# Designing an antibody against Allisonella dephospho-CoA kinase

This site on dephospho-CoA kinase from Allisonella poses a mixed chemical problem. Acidic side chains and backbone groups lie close to hydrophobic ones, so an antibody must cover the greasy parts while supplying partners for the polar groups it takes away from water.

Target sequence: MFIIGLTGGIGSGKSTIASWFRDWHIPVIDGDKLAREAVNPGSPVLSILADAFGKEILSEEGTLKRRQLGQIVFQDKAKLSRLNQIMHPAIWHLVESRIKACKDAGEKLAVLDMPLLIEAGWQSRVDSVWVVYVSTEVQISRVMKRDGLKRSQVMAIMQNQIPVEEKLSYADVIINNEGSEENTRRQVLQELSKISEFTWQK

Starting antibody Fv, heavy and light variable domains: VH: EVQLVESGGGLIQPGGSLRLSCAASGFTFSNYAMSWVRQAPGKGLEWVSVILTYGITFYADSVKGRFTISRDNSKNTLYLQMSSLRAEDTAVYYCARQEYRIMAYWGQGTMVTVSS VL: DIQMTQSPFTLSASVGDRVTITCRASQSIGKKLNWYQQKPGKAPKLLIYAASNLQSGVPSRFSGSESGTDFTLTISSLQPEDFATYYCQQYLTVPYTFGQGTKVEIK

Predicted structure:
């Protein structure tokens, strides 16, 4: 099975492209969804997190207080690195399970939709790395408008990500999303047509 | 057929400047990323630089700040502007067409000798 | 940077021999590895891409395989025209890096 790793910085419009893959009946493995599943109630990861960051990150029902954990690691690179060391293996285990389900269903092509694909070091675990690219200033402008955030807030979020231009050093495919939606869609369709595991009904 | 022909090599003194050209034909030049790769006499291959279809560039650390890769899509030509040349820059310089970072097509190379 | 360690540096073999050349990456690169052949005074020629895919026009006696970070180029029955230097190269990320080369000499 051929695996596309779909990534891009905040505000790049990657979710639009992921929606097109779903419309075209290509399996999409949602990395953000799996990150949430990794810390569902009853997960063994929760006790590891509590040991690392304190029991107060868990509710009395045993659910993760995501906002409180976020505050603990916000602007603290050492604590964020510790969080990632715990989370990345757990998330990848779930990704492998979803990949296996796709293979067992006879799928020839799947998309791993992972905003932090490169930050997690998973670029070598996919067959093709697709980076949805917009310039840093376009990222900032789009996120400010979409989320009602100040420029400084957007830049703080972006400091925890590899800059989008640096992500291009890992890209097998670059999808430029600075122009019209039609232009972006044409780029995606052109690149899909080059993948032998992908066949349109002709 | 794909053709890549390098030119502009020669003898230059340390600290000097030189511009290499790579003339491309037989394909739509603007659709492909292009790389420079060099080989010092009797040595192995060393990647130097790449320019992507969107004009984004990357450089090996050994040449960063001294070499500038560029392209002119209207002339189907790739360039390497070399400055502050050193003896260790002595090499045959190849241009290569990339298909998703795979260098399948190479020119025949041009020799650059940096000697006092 | 990703280092590529190639072995042996020199190999002597007879026509008809099975030849294997190995390359080890300093970290996981998946299947993002090429093999090139270079004859004296000539540009490199791509043989294998993505670890195991034979480039168009390359004889079927050439094959590539991988296990973890170890990559192997195999020539099933060496021919006189296979006398050359062979390079592996990773393309996971820039800088793209090559092995030191393996010179195959006819015994």

All structures and outcomes here come from computer modelling, not from measurement. Antibody residues are marked heavy or light and numbered sequentially along each chain, and all other residues belong to the target. Each design is made from, and compared with, the current lead, which at first is the starting antibody.

## 1. Light position 29

Light Ile29, in CDR-L1, only grazes target Ser124. What follows from changing Ile29 to Arg?

Prediction: The replacement is computed to be unfavorable, and the model finds no reliable placement for the complex. This position often faces inward to support the loop, a job that a charged side chain may do poorly.

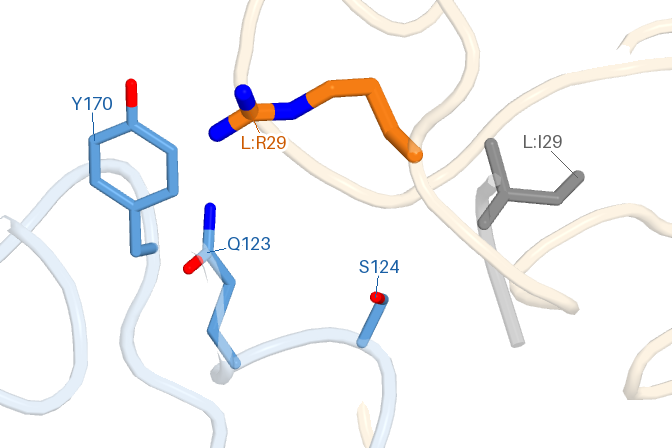
Light Ile29 to Arg near target Gln123, Ser124 and Tyr170, with the old side chain gray, the new one orange and target residues blue. These views use one predicted model apiece and draw its polar contacts as dashes; the text follows the consensus of the predictions, so the two can differ.

## 2. Light position 32

Light Lys32, in CDR-L1, forms a salt bridge with target Asp172 and a hydrogen bond to the backbone of Asp127. How does Lys32 to Arg fare?

Prediction: Predicted affinity rises sharply, and this design becomes the current lead. Arginine keeps both contacts and adds hydrogen bonds to the backbone of Gln123 and Val126. Its broad guanidinium group carries the same charge with more donors, which probably lets it serve several oxygens at once.

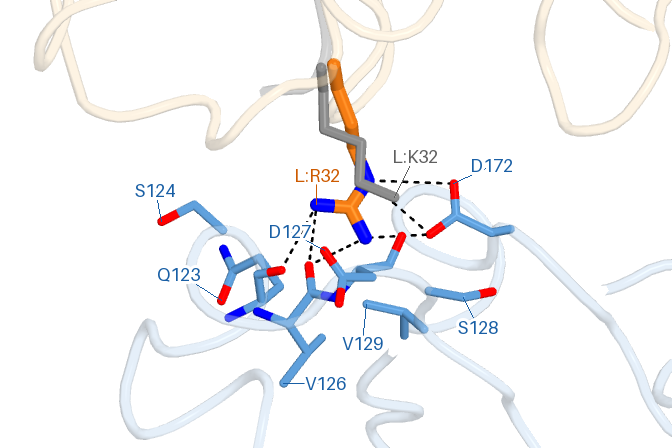
Light Lys32 to Arg with target Gln123, Val126, Asp127 and Asp172.

## 3. Heavy position 53

Heavy Thr53, in CDR-H2, has no lasting contact with the target. What is the effect of Thr53 to Tyr?

Prediction: The modelled interaction gets much weaker. Tyrosine just brushes target Ile174, which does not explain so large a loss. The ring may disturb a loop whose neighboring residues do touch the target.

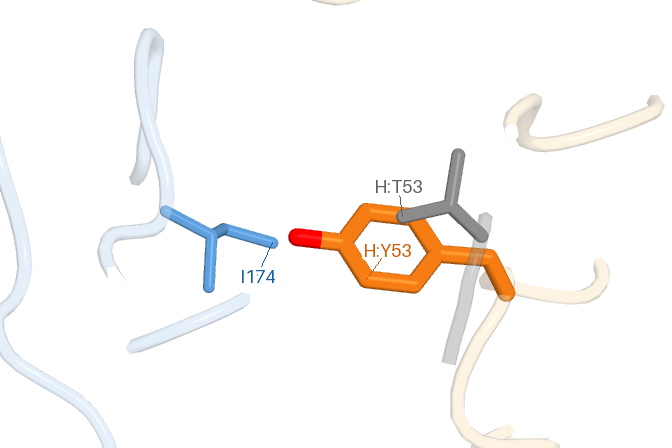
Heavy Thr53 to Tyr beside target Ile174.

## 4. Heavy position 54 and light position 28

Heavy Tyr54, in CDR-H2, rests against target Ile174 and Asn176, while light Ser28, in CDR-L1, hydrogen-bonds to Ser124. What happens with heavy Tyr54 to Leu plus light Ser28 to Asn?

Prediction: The pair comes out ahead in the prediction, and both replacements enter the current lead. Heavy Leu54 lies against Tyr133, light Asn28 only skims Ser124, and heavy Tyr100 stops packing against Lys194. Leucine may suit the aromatic surface of Tyr133, but this comparison alone cannot divide the credit.

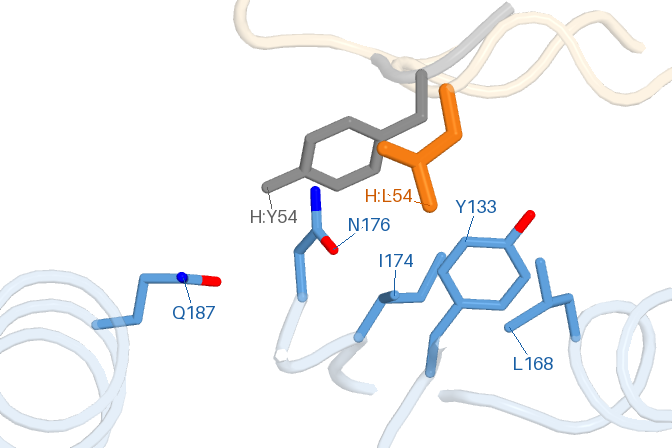
Heavy Tyr54 to Leu near target Tyr133, Ile174 and Asn176.

## 5. Heavy position 56

Heavy Ile56, in CDR-H2, sits against target Tyr133, Glu165 and Leu168. How does the interface respond to Ile56 to Lys?

Prediction: Predicted affinity falls steeply. Lysine still touches Glu165 and Leu168, but loses Tyr133 and forms no salt bridge. Despite the nearby acid, this spot seems to call for a branched hydrophobic group, and an unpaired charge is probably costly here.

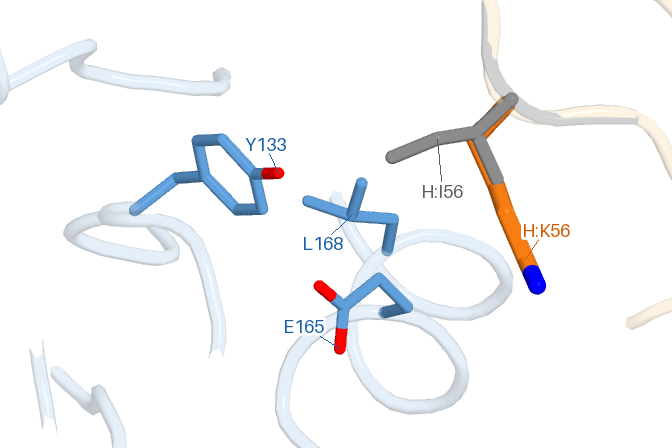
Heavy Ile56 to Lys with target Tyr133, Glu165 and Leu168.

## 6. Heavy position 58

Heavy Phe58, in CDR-H2, covers Leu168 and Ser169 on a target helix. What does Phe58 to Val do?

Prediction: The replacement is computed to be strongly unfavorable, and the modelled complex is too uncertain to assign contacts. Valine is also hydrophobic, but it probably lacks the reach and flat face needed to cover the helix.

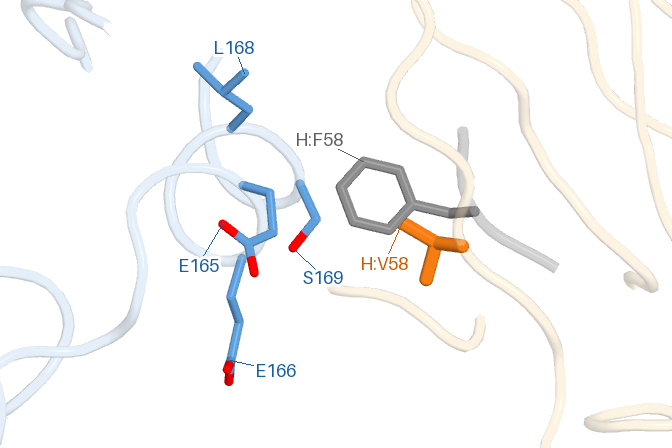
Heavy Phe58 to Val near target Leu168 and Ser169.

## 7. Heavy positions 54 and 100

Heavy Leu54 contacts target Tyr133. Heavy Tyr100, in CDR-H3, leans on Val173 and hydrogen-bonds to Glu191. What comes of combining Leu54 to Ser with Tyr100 to Arg?

Prediction: The modelled interaction becomes far weaker. Heavy Ser54 holds no stable contact. Heavy Arg100 forms a salt bridge with Glu191 and touches Asp172 and Lys194, bringing its charge close to the like charge of that lysine. Lost packing, repulsion or both could be responsible.

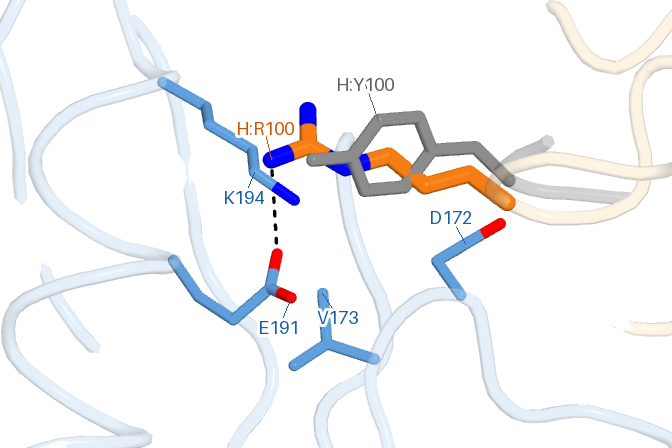
Heavy Tyr100 to Arg with target Asp172, Val173, Glu191 and Lys194.

## 8. Heavy position 100

In the current lead, heavy Tyr100 still meets target Val173 and Glu191. What does Tyr100 to Arg do alone?

Prediction: Predicted affinity is essentially unchanged, so tyrosine stays. Arginine engages Glu191 through a salt bridge and a backbone hydrogen bond, and lies along Asp172 and Lys194. These gains may simply offset the lost ring contact with Val173. The result points to heavy Ser54 as the main problem in design 7.

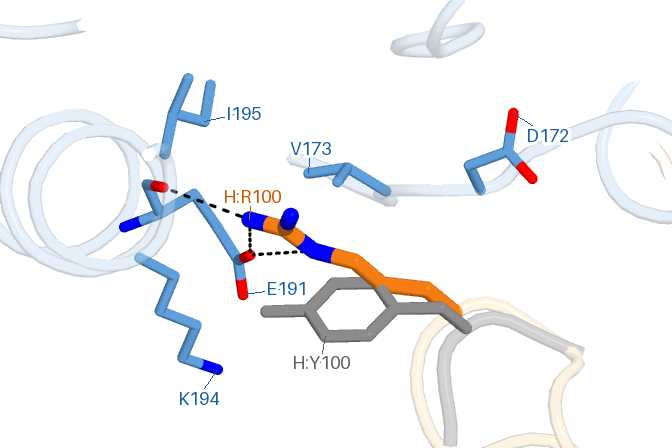
Heavy Tyr100 to Arg among target Asp172, Val173, Glu191, Lys194 and Ile195.

## 9. Heavy position 54

Heavy Leu54 rests on target Tyr133. What follows from Leu54 to Tyr, with light Asn28 left in place?

Prediction: Predicted affinity decreases. Tyrosine returns to Ile174 and Asn176 and leaves Tyr133. This isolates a benefit of leucine, probably its fit against Tyr133, and suggests that it contributed to the gain in design 4.

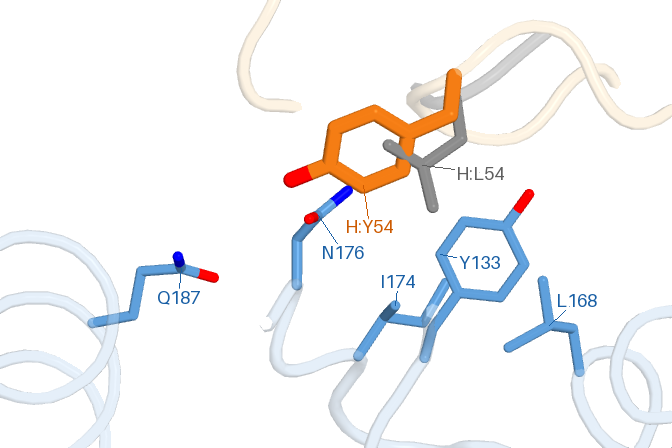
Heavy Leu54 to Tyr near target Tyr133, Ile174 and Asn176.

## 10. Heavy position 58

Heavy Phe58 lies over target Leu168 and Ser169. How does Phe58 to Trp compare?

Prediction: It comes out behind in the prediction. Tryptophan touches the same two residues, but heavy Ile56 loses its contact with Tyr133, so the larger ring may displace its neighbor. Together with the valine result, this suggests a space sized for phenylalanine.

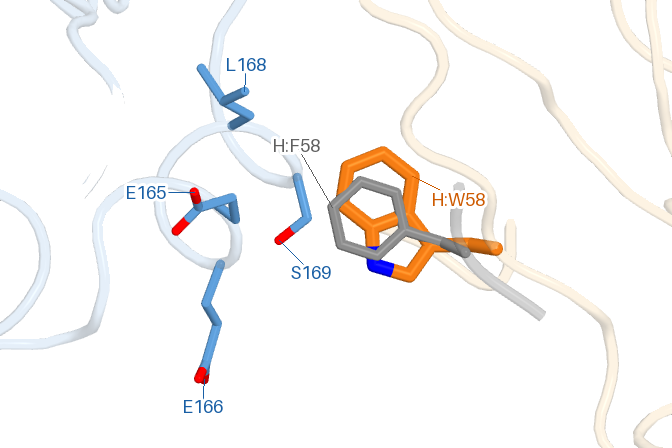
Heavy Phe58 to Trp beside target Leu168 and Ser169.

## 11. Heavy positions 52 and 100

Heavy Leu52, in CDR-H2, touches target Leu168, and heavy Tyr100 meets Val173 and Glu191. What is the result of Leu52 to Tyr together with Tyr100 to His?

Prediction: Predicted affinity falls substantially. Heavy Tyr52 hydrogen-bonds to the backbone of Ala171 and touches Ile174. Heavy His100 hydrogen-bonds to Ser128 and contacts Trp130, Val173, Lys194 and Ile195. Heavy Asn31, Tyr32 and Leu54 also gain contacts.

However, heavy Arg101 loses its salt bridge with Asp172, and heavy Ile56 leaves Glu165. The heavy chain seems to shift into a less suitable position, and neither replacement can be blamed individually.

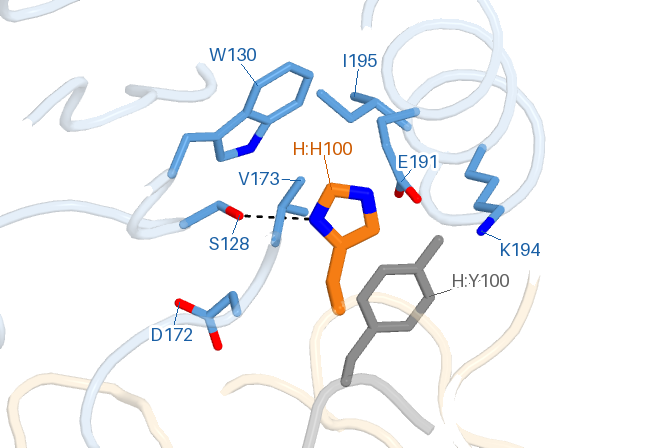
Heavy Tyr100 to His with target Ser128, Trp130, Val173, Glu191, Lys194 and Ile195.

## 12. Light position 92

Light Leu92, in CDR-L3, nestles against target Gln123 and Ser124. What happens with Leu92 to Phe?

Prediction: The modelled interaction gets weaker. Phenylalanine keeps both contacts and adds Tyr170, so the contacts do not account for the loss. The rigid ring may fit less comfortably than leucine.

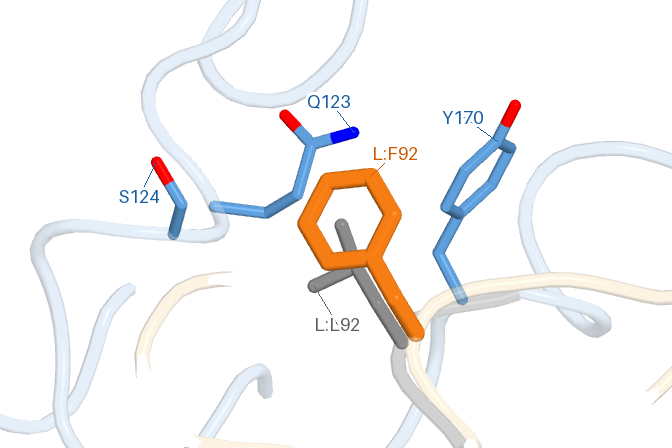
Light Leu92 to Phe with target Gln123, Ser124 and Tyr170.

## 13. Light position 95

Light Pro95, in CDR-L3, makes no consistent contact with the target. What is the effect of Pro95 to Arg?

Prediction: The replacement is computed to be favorable and joins the current lead. Arginine makes no consistent contact either, but light Thr93 and Val94 gain hydrogen bonds to the backbone of target Ser169, the latter through its own backbone. Removing proline's constraint may let the loop settle against the helix.

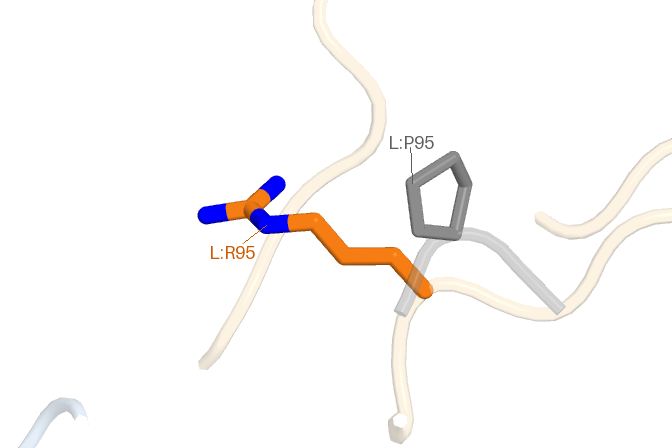
Light Pro95 to Arg, with no target residue near enough to be drawn.

## 14. Heavy position 54 and light position 29

Heavy Leu54 now touches target Tyr133 and Asn176, while light Ile29 grazes Ser124. How does heavy Leu54 to Ile fare alongside light Ile29 to Leu?

Prediction: Predicted affinity holds about level, and the current lead stays. Heavy Ile54 contacts Tyr133 and Leu168, and light Leu29 still only brushes Ser124. Heavy Tyr100 gains packing against Glu191, while heavy Ile56 loses Tyr133. Both replacements preserve size and hydrophobicity, which may explain the tolerance.

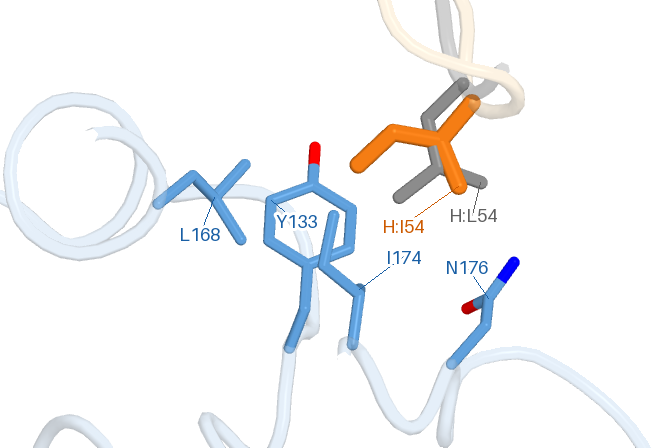
Heavy Leu54 to Ile near target Tyr133, Leu168 and Asn176.

## 15. Light positions 30 and 92

Light Gly30, in CDR-L1, has a glancing contact with target Ser124, and light Leu92 rests on Gln123 and Ser124. What comes of Gly30 to Lys with Leu92 to Val?

Prediction: The design comes out far behind in the prediction. Light Lys30 touches Ser124 and forms a salt bridge with Asp127, but light Val92 only skims Gln123, Ser169 and Tyr170. Light Arg32 loses its hydrogen bond to the Gln123 backbone, and light Thr93 trades its bond to the Ser169 backbone for packing. These losses apparently outweigh the new ion pair, though either replacement could cause them.

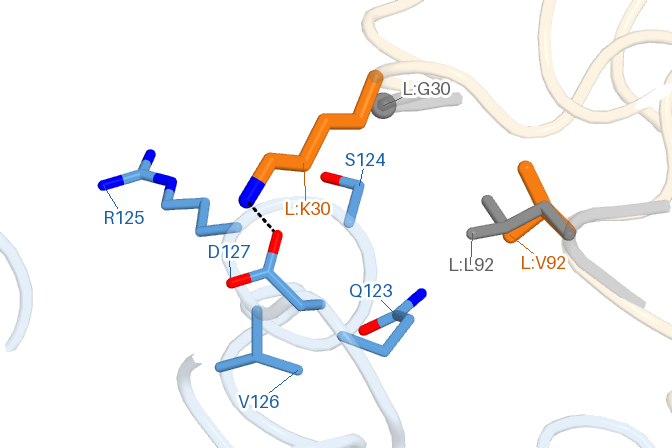
Light Leu92 to Val and Gly30 to Lys near target Gln123, Ser124 and Asp127.

## 16. Heavy position 101

Heavy Arg101, in CDR-H3, lies along target Tyr170, Ala171 and Asp172, hydrogen-bonding to the backbone of the first two and forming a salt bridge with the third. What does Arg101 to Ser do?

Prediction: Predicted affinity decreases. Serine hardly reaches Ala171, and although heavy Tyr100 gains packing against Glu191, that probably cannot replace arginine's charge and hydrogen bonds.

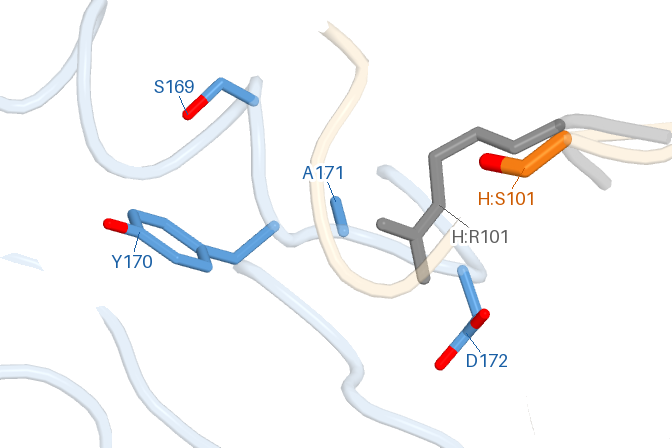
Heavy Arg101 to Ser beside target Tyr170, Ala171 and Asp172.

## 17. Heavy position 54

Heavy Leu54 sits against target Tyr133 and Asn176. What does Leu54 to Ile do alone?

Prediction: The modelled interaction is about as strong as before, so leucine stays. Isoleucine keeps Tyr133 and exchanges Asn176 for Leu168 and Ile174. Either branched side chain seems able to cover this patch.

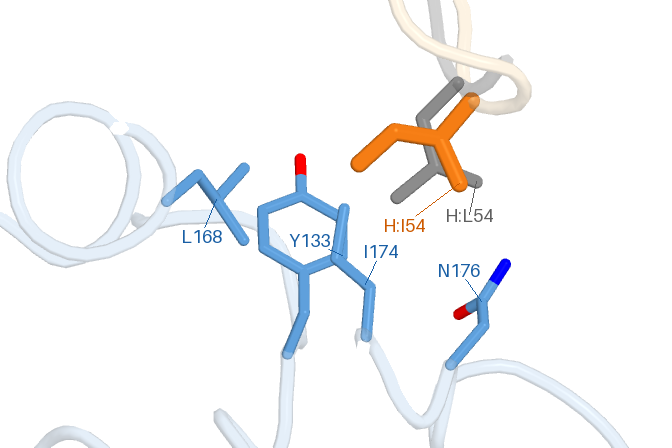
Heavy Leu54 to Ile with target Tyr133, Leu168, Ile174 and Asn176.

## What this target wants from a binder

Design 13 is the best overall, with a confidently modelled interface and a predicted affinity far above that of the start. It carries heavy Tyr54 to Leu, light Ser28 to Asn, light Lys32 to Arg and light Pro95 to Arg, though the light Asn28 replacement is never tested alone.

Final sequence: VH: EVQLVESGGGLIQPGGSLRLSCAASGFTFSNYAMSWVRQAPGKGLEWVSVILTLGITFYADSVKGRFTISRDNSKNTLYLQMSSLRAEDTAVYYCARQEYRIMAYWGQGTMVTVSS VL: DIQMTQSPFTLSASVGDRVTITCRASQNIGKRLNWYQQKPGKAPKLLIYAASNLQSGVPSRFSGSESGTDFTLTISSLQPEDFATYYCQQYLTVRYTFGQGTKVEIK

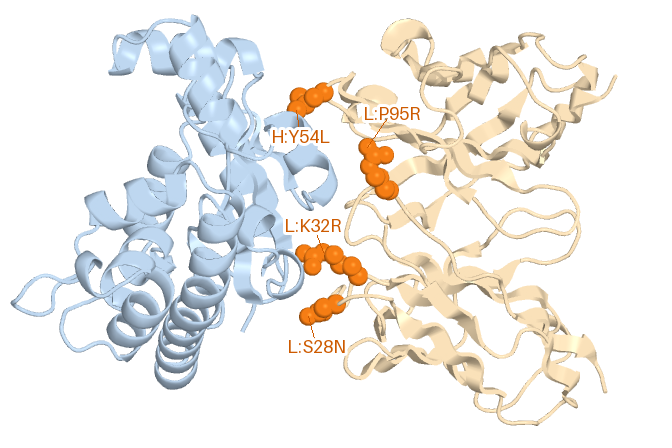
The final complex, with the target pale blue, the binder pale orange and the side chains that differ from the start as orange spheres.

Around target Asp172, the predictions favor arginine at light 32 and heavy 101, each pairing with the acid while hydrogen-bonding to nearby backbone. At heavy 100, tyrosine and arginine serve about equally, and both reach Glu191.

Over target Tyr133, Leu168 and Ser169, they favor closely sized hydrophobic groups: leucine or isoleucine at heavy 54, isoleucine at heavy 56 and phenylalanine at heavy 58, with heavy Leu52 alongside. In CDR-L3, they favor leucine at light 92 and arginine over proline at light 95, which seems to help light Thr93 and Val94 bond to the Ser169 backbone.

The predictions argue against positive charge at heavy 56 or light 29, aromatic bulk at heavy 53, heavy 54 or light 92, and shrinking heavy 58 or 101. They also disfavor tryptophan at heavy 58 and, less directly, serine at heavy 54. Extra contacts or a new salt bridge are not enough for a predicted gain when established interactions are lost along the way.